Reading the interface of a minibinder against a DUF4625 protein

The starting design is a helical minibinder of 63 residues that lays its first two helices across the strands and loops of a DUF4625 domain-containing protein from Bacteroidaceae. All structures and binding effects here are computed, not measured.

Target sequence: MKNYILAIAVLLSGMATSCNKDAEGAVYAESEMAFSFVNSKQVMETGTENTGIVKVPVYRSSRNGEAKVQVVLDEKAVAENVLKLQTPEVTFKDGEPAAYVELNFSLANRSEKKKYVAVLTFKEGTHLSPSAKASTEITIQQK

Starting binder: DYMEELLEEFKEDVHYFSVEDAKDRLKIYMEQIKNYASPDEKELAEKIIEELKEAFEEFAASQ

This is the structural model for those sequences.
């Protein structure tokens, strides 16, 4: 009984700290659908437009059958309403190796419009491809 | 430069894909370059697109 109590406490402390990084290191199983962002970052040059749509490409490990994956926009971007996911679920149709996350952006309510940066991440527990990009950085800029 | 960063990312990542998957990713990268480049960056964008194609062909030939 004493050994179990010590082991549980150590595991919980280690797991809490490690959880922030485990999505990056998730084990890839060949029979399970695995995902990755295509890019570690993308930059959208908006010119003079203060609103529009950002498309973020996502890849899956197989093009066979329908697949779905959930994404999460960082909390600051949500709170500021600069970027909004049209849907948090990306659907791949049979035969599609890639699909797009679509986000609406609006810089209209910001005093600083030259550059905005946000992070998009897969939902915790998502199976990742080998060397997957578990998150991607979205930059919206006006030159 | 962002377009050059895309080229280097593709070149590094291509080794993890089948030829078919690498070709699909090539199309995505080429479209990203075309959508990003301003008119005064047209020559650079065309150069990067050619280098993307060359990197794919070199990878495909090595398979």
């Amino acid at each position: 009984m004493k050994n179990y109590i010590l082991a549980i406490a150590v595991l919980l402390s280690g797991m809490a700290t490690s959880c922030n990084k485990d999505a990056e290191g998730a084990v890839y199983a060949e029979s399970e659908m695995a995902f990755s962002f295509v890019n570690s970052k993308q930059v959208m040059e908006t010119g003079t437009e203060n609103t529009g749509i950002v498309k973020v490409p996502v890849y899956r490990s197989s093009r066979n059958g329908e697949a779905k994956v959930q994404v999460v926009l960082d909390e600051k971007a949500v709170a500021e309403n600069v970027l909004k996911l049209q849907t948090p679920e990306v659907t791949f149709k049979d035969g599609e190796p890639a699909a797009y996350v679509e986000l609406n952006f609006s810089l209209a309510n910001r005093s600083e419009k030259k550059k905005y940066v946000a992070v998009l991440t897969f939902k915790e527990g998502t199976h990742l491809s080998p060397s997957a990009k578990a998150s991607t950085e979205i930059t919206i800029q006006q030159k | 430069d962002y377009m050059e960063e895309l080229l280097e990312e593709f070149k590094e990542d291509v080794h993890y894909f089948s030829v078919e998957d690498a070709k699909d990713r090539l199309k995505i990268y080429m479209e990203q370059i075309k959508n990003y480049a301003s008119p005064d960056e047209k020559e650079l964008a065309e150069k990067i697109i050619e280098e993307l194609k060359e990197a794919f062909e070199e990878f495909a030939a090595s398979q």

On the binder's first helix, Tyr2 lies against target Lys41, Gln42 and Val43, while Glu5, Glu9 and Asp13 make polar contacts along target Asn39 to Lys41 and at Lys133. On the second, Glu20, Asp21 and Asp24 pair with target Arg63, and Ile28 and Tyr29 cover target Val38. Each variant changes the incumbent, the best binder so far, and is compared with it.

What does p.Glu5Gln + p.Leu6Met + p.Tyr29His do? Predicted affinity falls sharply. Gln5 still touches target Lys41 but cannot form a salt bridge, and Met6, like the leucine, only grazes target Asn39. The shorter His29 loses the tyrosine's hydrogen bond to the target Val38 backbone and most of its packing. Hydrogen bonds from binder Tyr2 and Glu9 also go, so the damage seems widely spread.

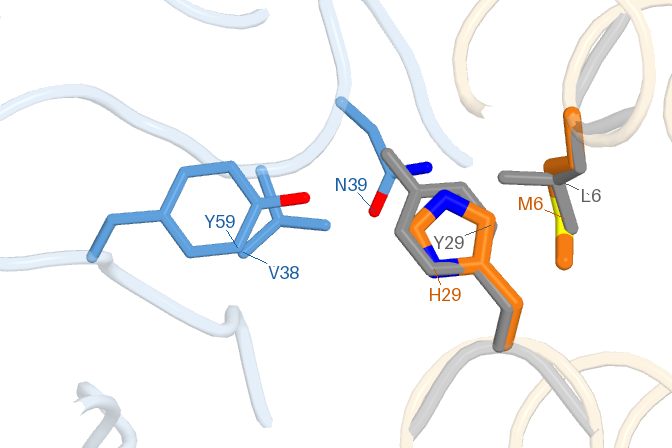
p.Tyr29His and p.Leu6Met near target Val38, Asn39 and Tyr59, the old binder laid onto the new pose, with old side chains gray, new ones orange and target residues blue. Dashes in these pictures mark polar contacts in a single prediction; only those that persist from model to model count as bonds in the text.

How does p.Glu5Arg + p.Glu20Pro + p.Gln32Ala fare? It brings a steep fall in predicted affinity, and the binder cannot be placed reliably. Glu5, Glu20 and Gln32 had bonded to target Lys41, Arg63 and Asn39, respectively. Arginine may repel that lysine, and neither proline nor alanine has a side chain able to replace the other bonds.

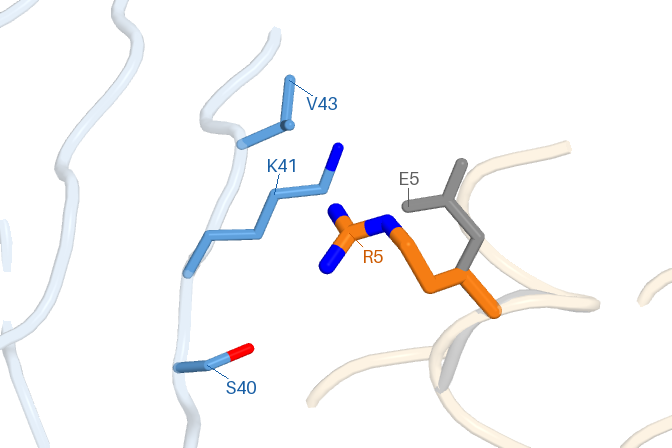
p.Glu5Arg by target Ser40, Lys41 and Val43, overlaid on the incumbent's pose.

And p.Glu9Ala + p.Arg25Met? Predicted affinity falls a long way, leaving the binding position uncertain. Glu9 had hydrogen-bonded to target Asn39 and Ser40 and rested against Lys133, a job that a methyl group is unlikely to fill. Arg25's contact with target Tyr59 is altered too, so neither change is isolated.

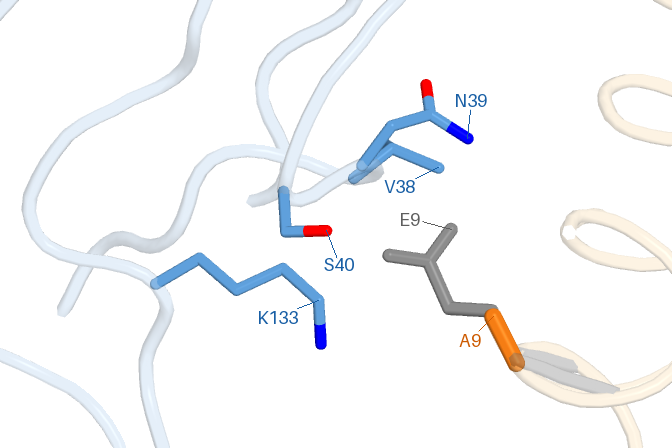
p.Glu9Ala by target Val38, Asn39, Ser40 and Lys133, overlaid on the incumbent's pose.

What follows from p.Tyr2Trp + p.Asp21Met? A large fall in predicted affinity, with no dependable arrangement of the complex. Tryptophan may fit poorly where Tyr2 bonded to the target Val43 backbone, and methionine lacks the charge that paired Asp21 with target Arg63.

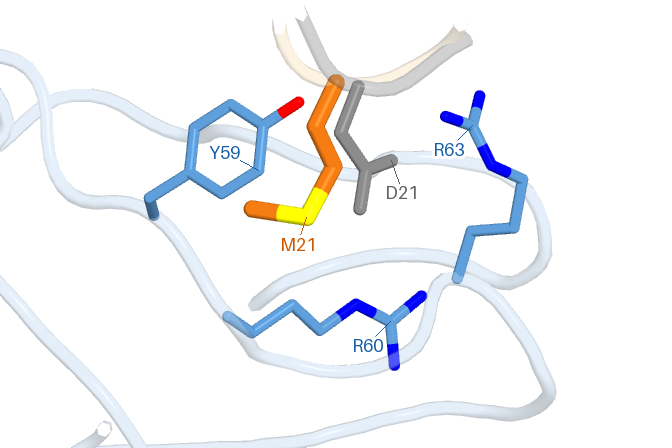
p.Asp21Met by target Tyr59, Arg60 and Arg63, overlaid on the incumbent's pose.

Where does p.Tyr16His + p.Asp24Phe + p.Tyr36Leu lead? Predicted affinity falls heavily, and the docking is unresolved. Tyr16 had hydrogen-bonded to target Ser131, Asp24 had sat by target Arg63 and Pro97, and Tyr36 had covered target Val43 and Glu45. Shorter replacements for the tyrosines, or a bulky ring at 24, could spoil the fit.

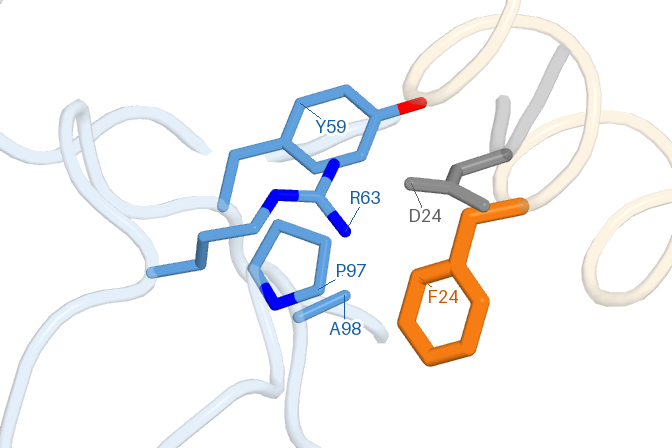
p.Asp24Phe by target Tyr59, Arg63, Pro97 and Ala98.

What about p.Glu9Arg + p.Tyr16His? The fall in predicted affinity is large, and no trustworthy placement emerges. Arginine puts positive charge where Glu9 lay beside target Lys133, a plausible source of repulsion, while histidine may miss the tyrosine's bond to target Ser131.

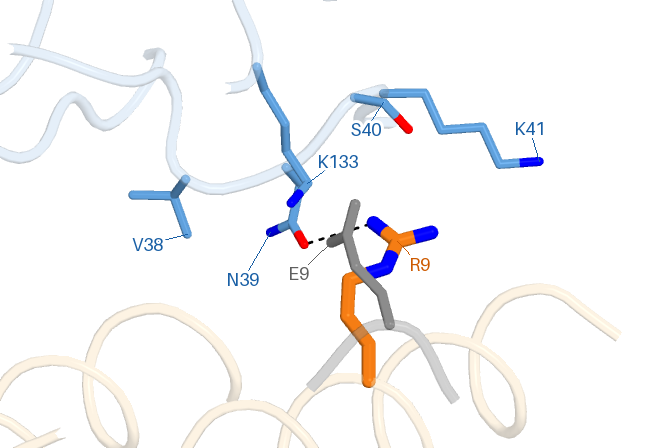
p.Glu9Arg by target Val38, Asn39, Ser40, Lys41 and Lys133.

How does the target take p.Asp24Met + p.Ile28Leu + p.Tyr36Phe? Predicted affinity falls markedly. Met24 trades the salt bridge with target Arg63 for contact with target Ala98, Leu28 extends to target Tyr100, and binder Glu31 gains a hydrogen bond there. Meanwhile Phe36 loses target Glu45, and binder Tyr16 no longer rests against target Ser131. Those losses may matter; new contacts alone do not ensure a better design.

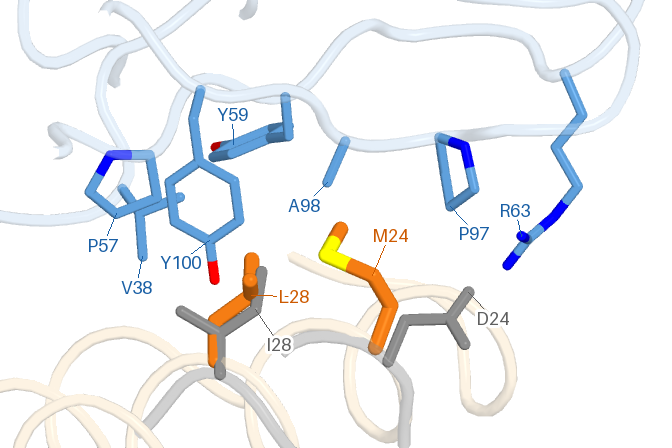
p.Ile28Leu and p.Asp24Met among target Val38, Pro57, Tyr59, Arg63, Pro97, Ala98 and Tyr100.

What comes of p.Asp24Val + p.Lys47Arg? Predicted affinity rises, and this variant becomes the incumbent. Val24 gives up the salt bridge to target Arg63 but stays against target Pro97. A compact nonpolar group may suit that ring better than a carboxylate or the larger phenylalanine and methionine. Position 47, on the third helix, has no lasting target contact before or after, though its contribution cannot be excluded.

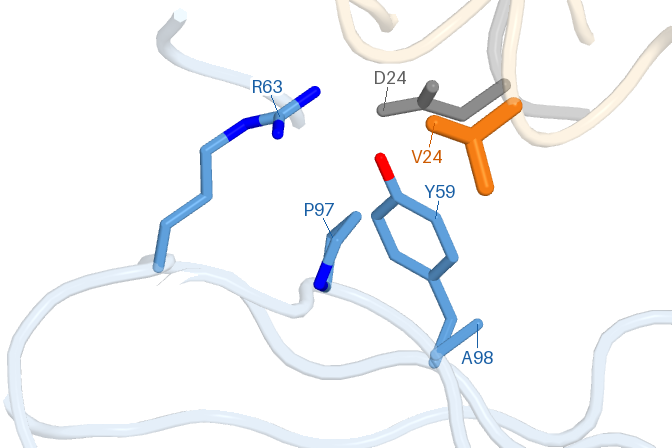
p.Asp24Val by target Tyr59, Arg63, Pro97 and Ala98.

From here, what does p.Glu9Leu + p.Tyr16His + p.Ile28Met give? A sharp fall in predicted affinity and an ill-defined complex. Leucine cannot make Glu9's hydrogen bonds to target Asn39 and Ser40. Tyr16's contact with target Ser131 is also at stake, and flexible methionine may fill the space by target Val38 and Pro57 less snugly than isoleucine.

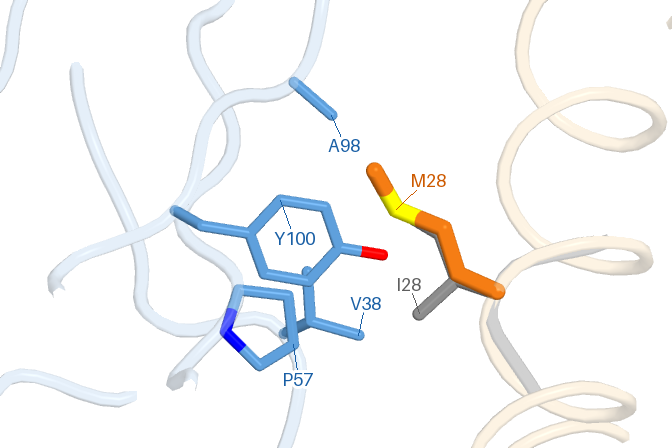
p.Ile28Met by target Val38, Pro57, Ala98 and Tyr100, overlaid on the incumbent's pose.

How about p.Tyr2Arg + p.Arg25Asn + p.Ile28Met? Predicted affinity falls far, without a credible docking position. Tyr2 had lain along target Gln42 and Val43, Arg25 against target Tyr59, and Ile28 over target Val38 and Pro57. Disturbing this packing on both helices plausibly loosens the whole fit.

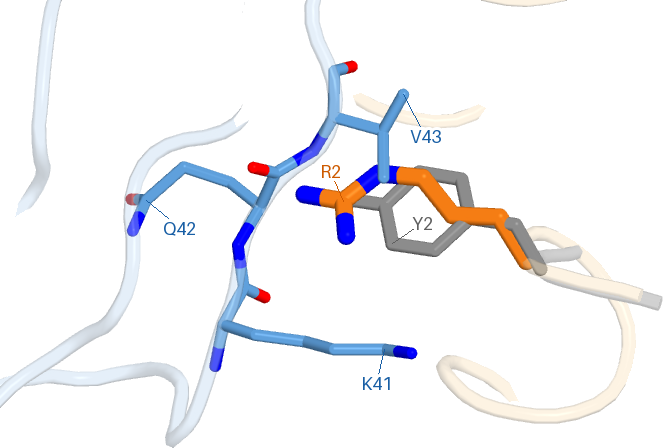
p.Tyr2Arg by target Lys41, Gln42 and Val43, overlaid on the incumbent's pose.

What is the effect of p.Tyr2Gln + p.Asp13Ala + p.Gln32Asn? Predicted affinity falls steeply, and where the binder sits is unclear. Gln2 offers no ring to target Val43, Ala13 has no charge for target Lys133, and Asn32 may be too short to bond with target Asn39.

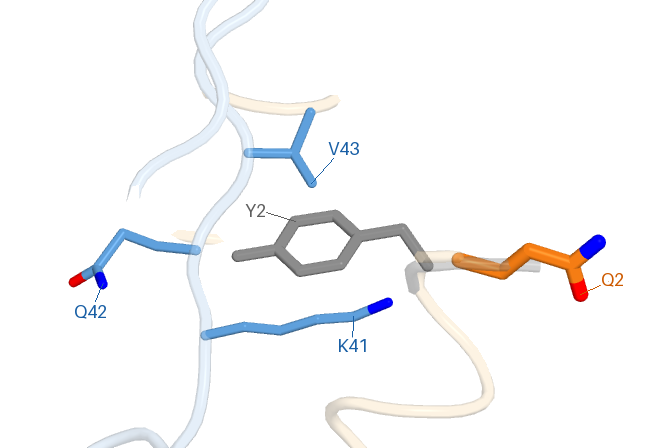
p.Tyr2Gln by target Lys41, Gln42 and Val43, overlaid on the incumbent's pose.

What happens with p.Phe17Tyr + p.Ser18Pro + p.Glu20Leu? A rise in predicted affinity makes this the incumbent. In the loop between the first two helices, Tyr17 keeps a ring against target Tyr59, which Pro18 now brushes. Leu20 retains the backbone hydrogen bond to target Arg63 without the glutamate's packing. Binder Asp21 gains contact with target Pro97, while binder Arg25 leaves target Tyr59. Proline may stiffen the loop usefully, but the contacts give no clear explanation.

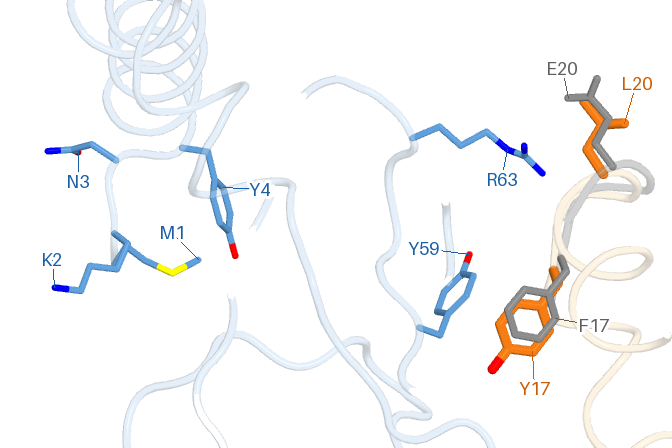
p.Phe17Tyr and p.Glu20Leu with target Met1, Lys2, Asn3, Tyr4, Tyr59 and Arg63.

And p.His15Pro + p.Tyr16Lys + p.Met30Ile? Predicted affinity falls greatly. Positions 15 and 30 stay off the interface, and Lys16 skims target Ser131 just as the tyrosine had come to do. The contacts do not account for this; proline, which lacks a backbone amide hydrogen, may distort the end of the first helix.

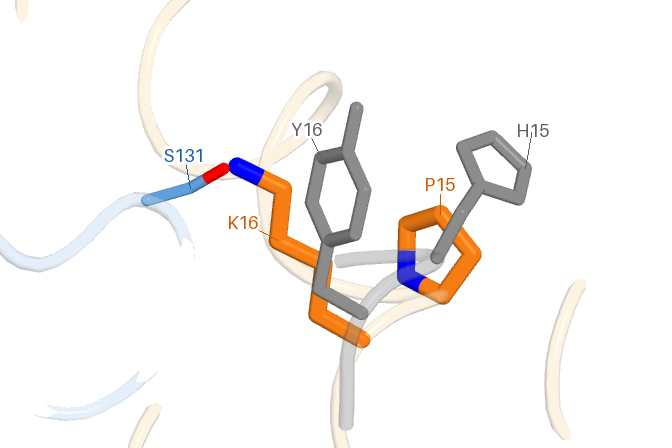
p.Tyr16Lys and p.His15Pro, with target Ser131.

What does p.Glu5Ala + p.Tyr17Leu + p.Gln32Tyr bring? A large fall in predicted affinity, with the binder's placement in doubt. Ala5 cannot pair with target Lys41, Leu17 takes the aromatic partner from target Tyr59, and Tyr32 may be too bulky where glutamine bonded to target Asn39.

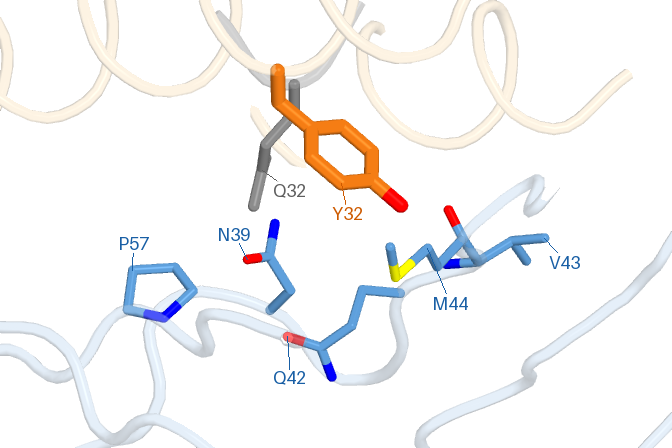
p.Gln32Tyr by target Asn39, Gln42, Val43, Met44 and Pro57, overlaid on the incumbent's pose.

How does p.Tyr2Thr + p.Tyr17Ile + p.Leu20Trp compare? Predicted affinity falls sharply, and no convincing complex forms. The rings that met target Val43 and Tyr59 give way to shorter, branched side chains, which probably cover less. Tryptophan may also crowd the spot where Leu20's backbone bonded to target Arg63.

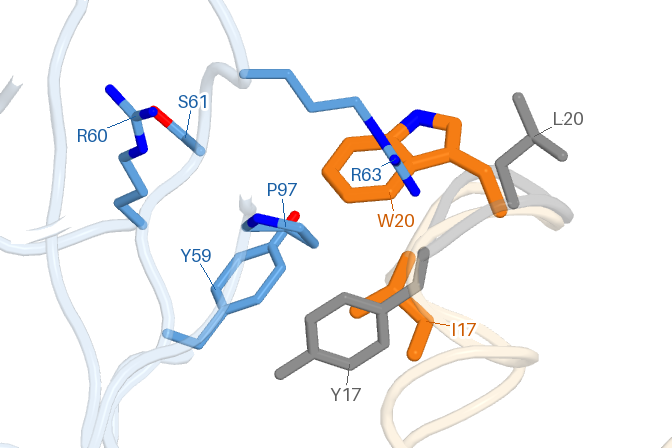
p.Leu20Trp and p.Tyr17Ile by target Tyr59, Arg60, Ser61, Arg63 and Pro97, overlaid on the incumbent's pose.

What results from p.Glu12Gln + p.Tyr16Lys + p.Arg25Ile? Predicted affinity rises, and these changes are carried forward. Ile25 settles against target Val38, which arginine only grazed, so nonpolar packing is a plausible source of the gain. Lys16 rests on target Ser131 despite the like charge of target Lys133 nearby, and position 12 remains off the interface. Lys16 also appeared in a variant that fell, so it evidently does not decide the outcome alone.

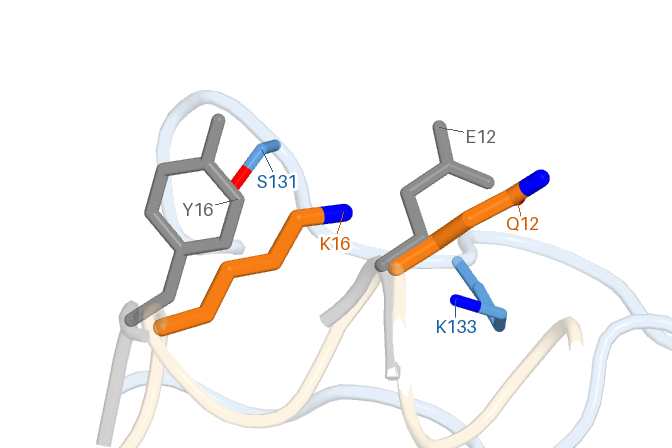
p.Tyr16Lys and p.Glu12Gln, with target Ser131 and Lys133.

What about p.Glu5Gln + p.Glu9Ala + p.Tyr17Gln? Predicted affinity falls substantially, and the binder shifts. Gln5 offers target Lys41 a hydrogen bond in place of a salt bridge, and Ala9 loses the glutamate's whole network. Gln17 touches and bonds to target Tyr59, but binder Asp21 lets go of that residue. The new bonds apparently cannot make up for the losses.

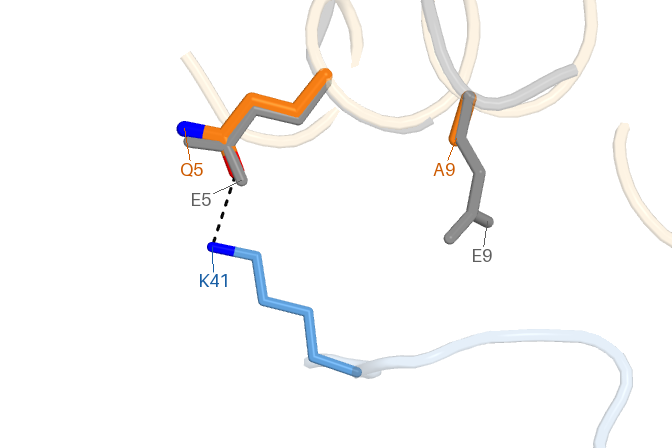
p.Glu9Ala and p.Glu5Gln with target Lys41, the old binder laid onto the new pose.

The best design overall therefore carries p.Glu12Gln + p.Tyr16Lys + p.Phe17Tyr + p.Ser18Pro + p.Glu20Leu + p.Asp24Val + p.Arg25Ile + p.Lys47Arg. Its predicted affinity is far above that of the start, and its interface is modelled with confidence.

Final binder: DYMEELLEEFKQDVHKYPVLDAKVILKIYMEQIKNYASPDEKELAERIIEELKEAFEEFAASQ

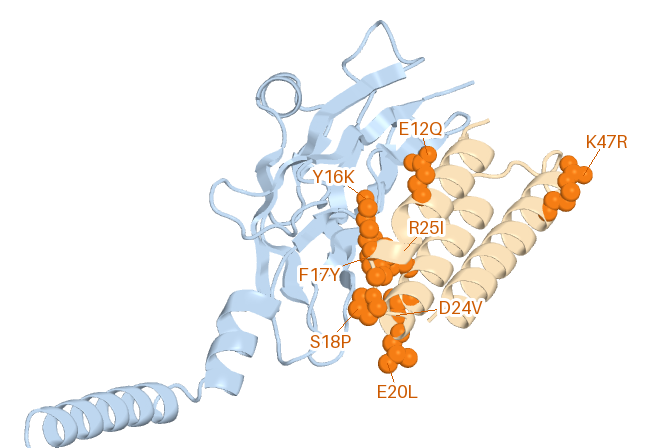
The whole final complex, target pale blue and binder pale orange, with side chains that differ from the start as orange spheres.

What, then, does this target want? With the caution that changes always came in groups, the predictions favor acidic binder residues at 5, 9, 13 and 21, facing target Lys41, the Asn39 and Ser40 loop, Lys133 and Arg63, respectively. They favor tyrosines at 2 and 36 around target Val43, an aromatic ring at 17 against target Tyr59, Tyr29 bonded to the target Val38 backbone, and Gln32 reaching target Asn39. Between these, they favor branched nonpolar side chains: Val24 on target Pro97, and Ile25 and Ile28 on target Val38.

The salt bridges from binder positions 20 and 24 appear dispensable, and 16 can accept lysine. The predictions argue against neutralizing or reversing the charges at 5 and 9, replacing Tyr2, removing the ring at 17, putting large side chains at 24, and placing proline within the helices.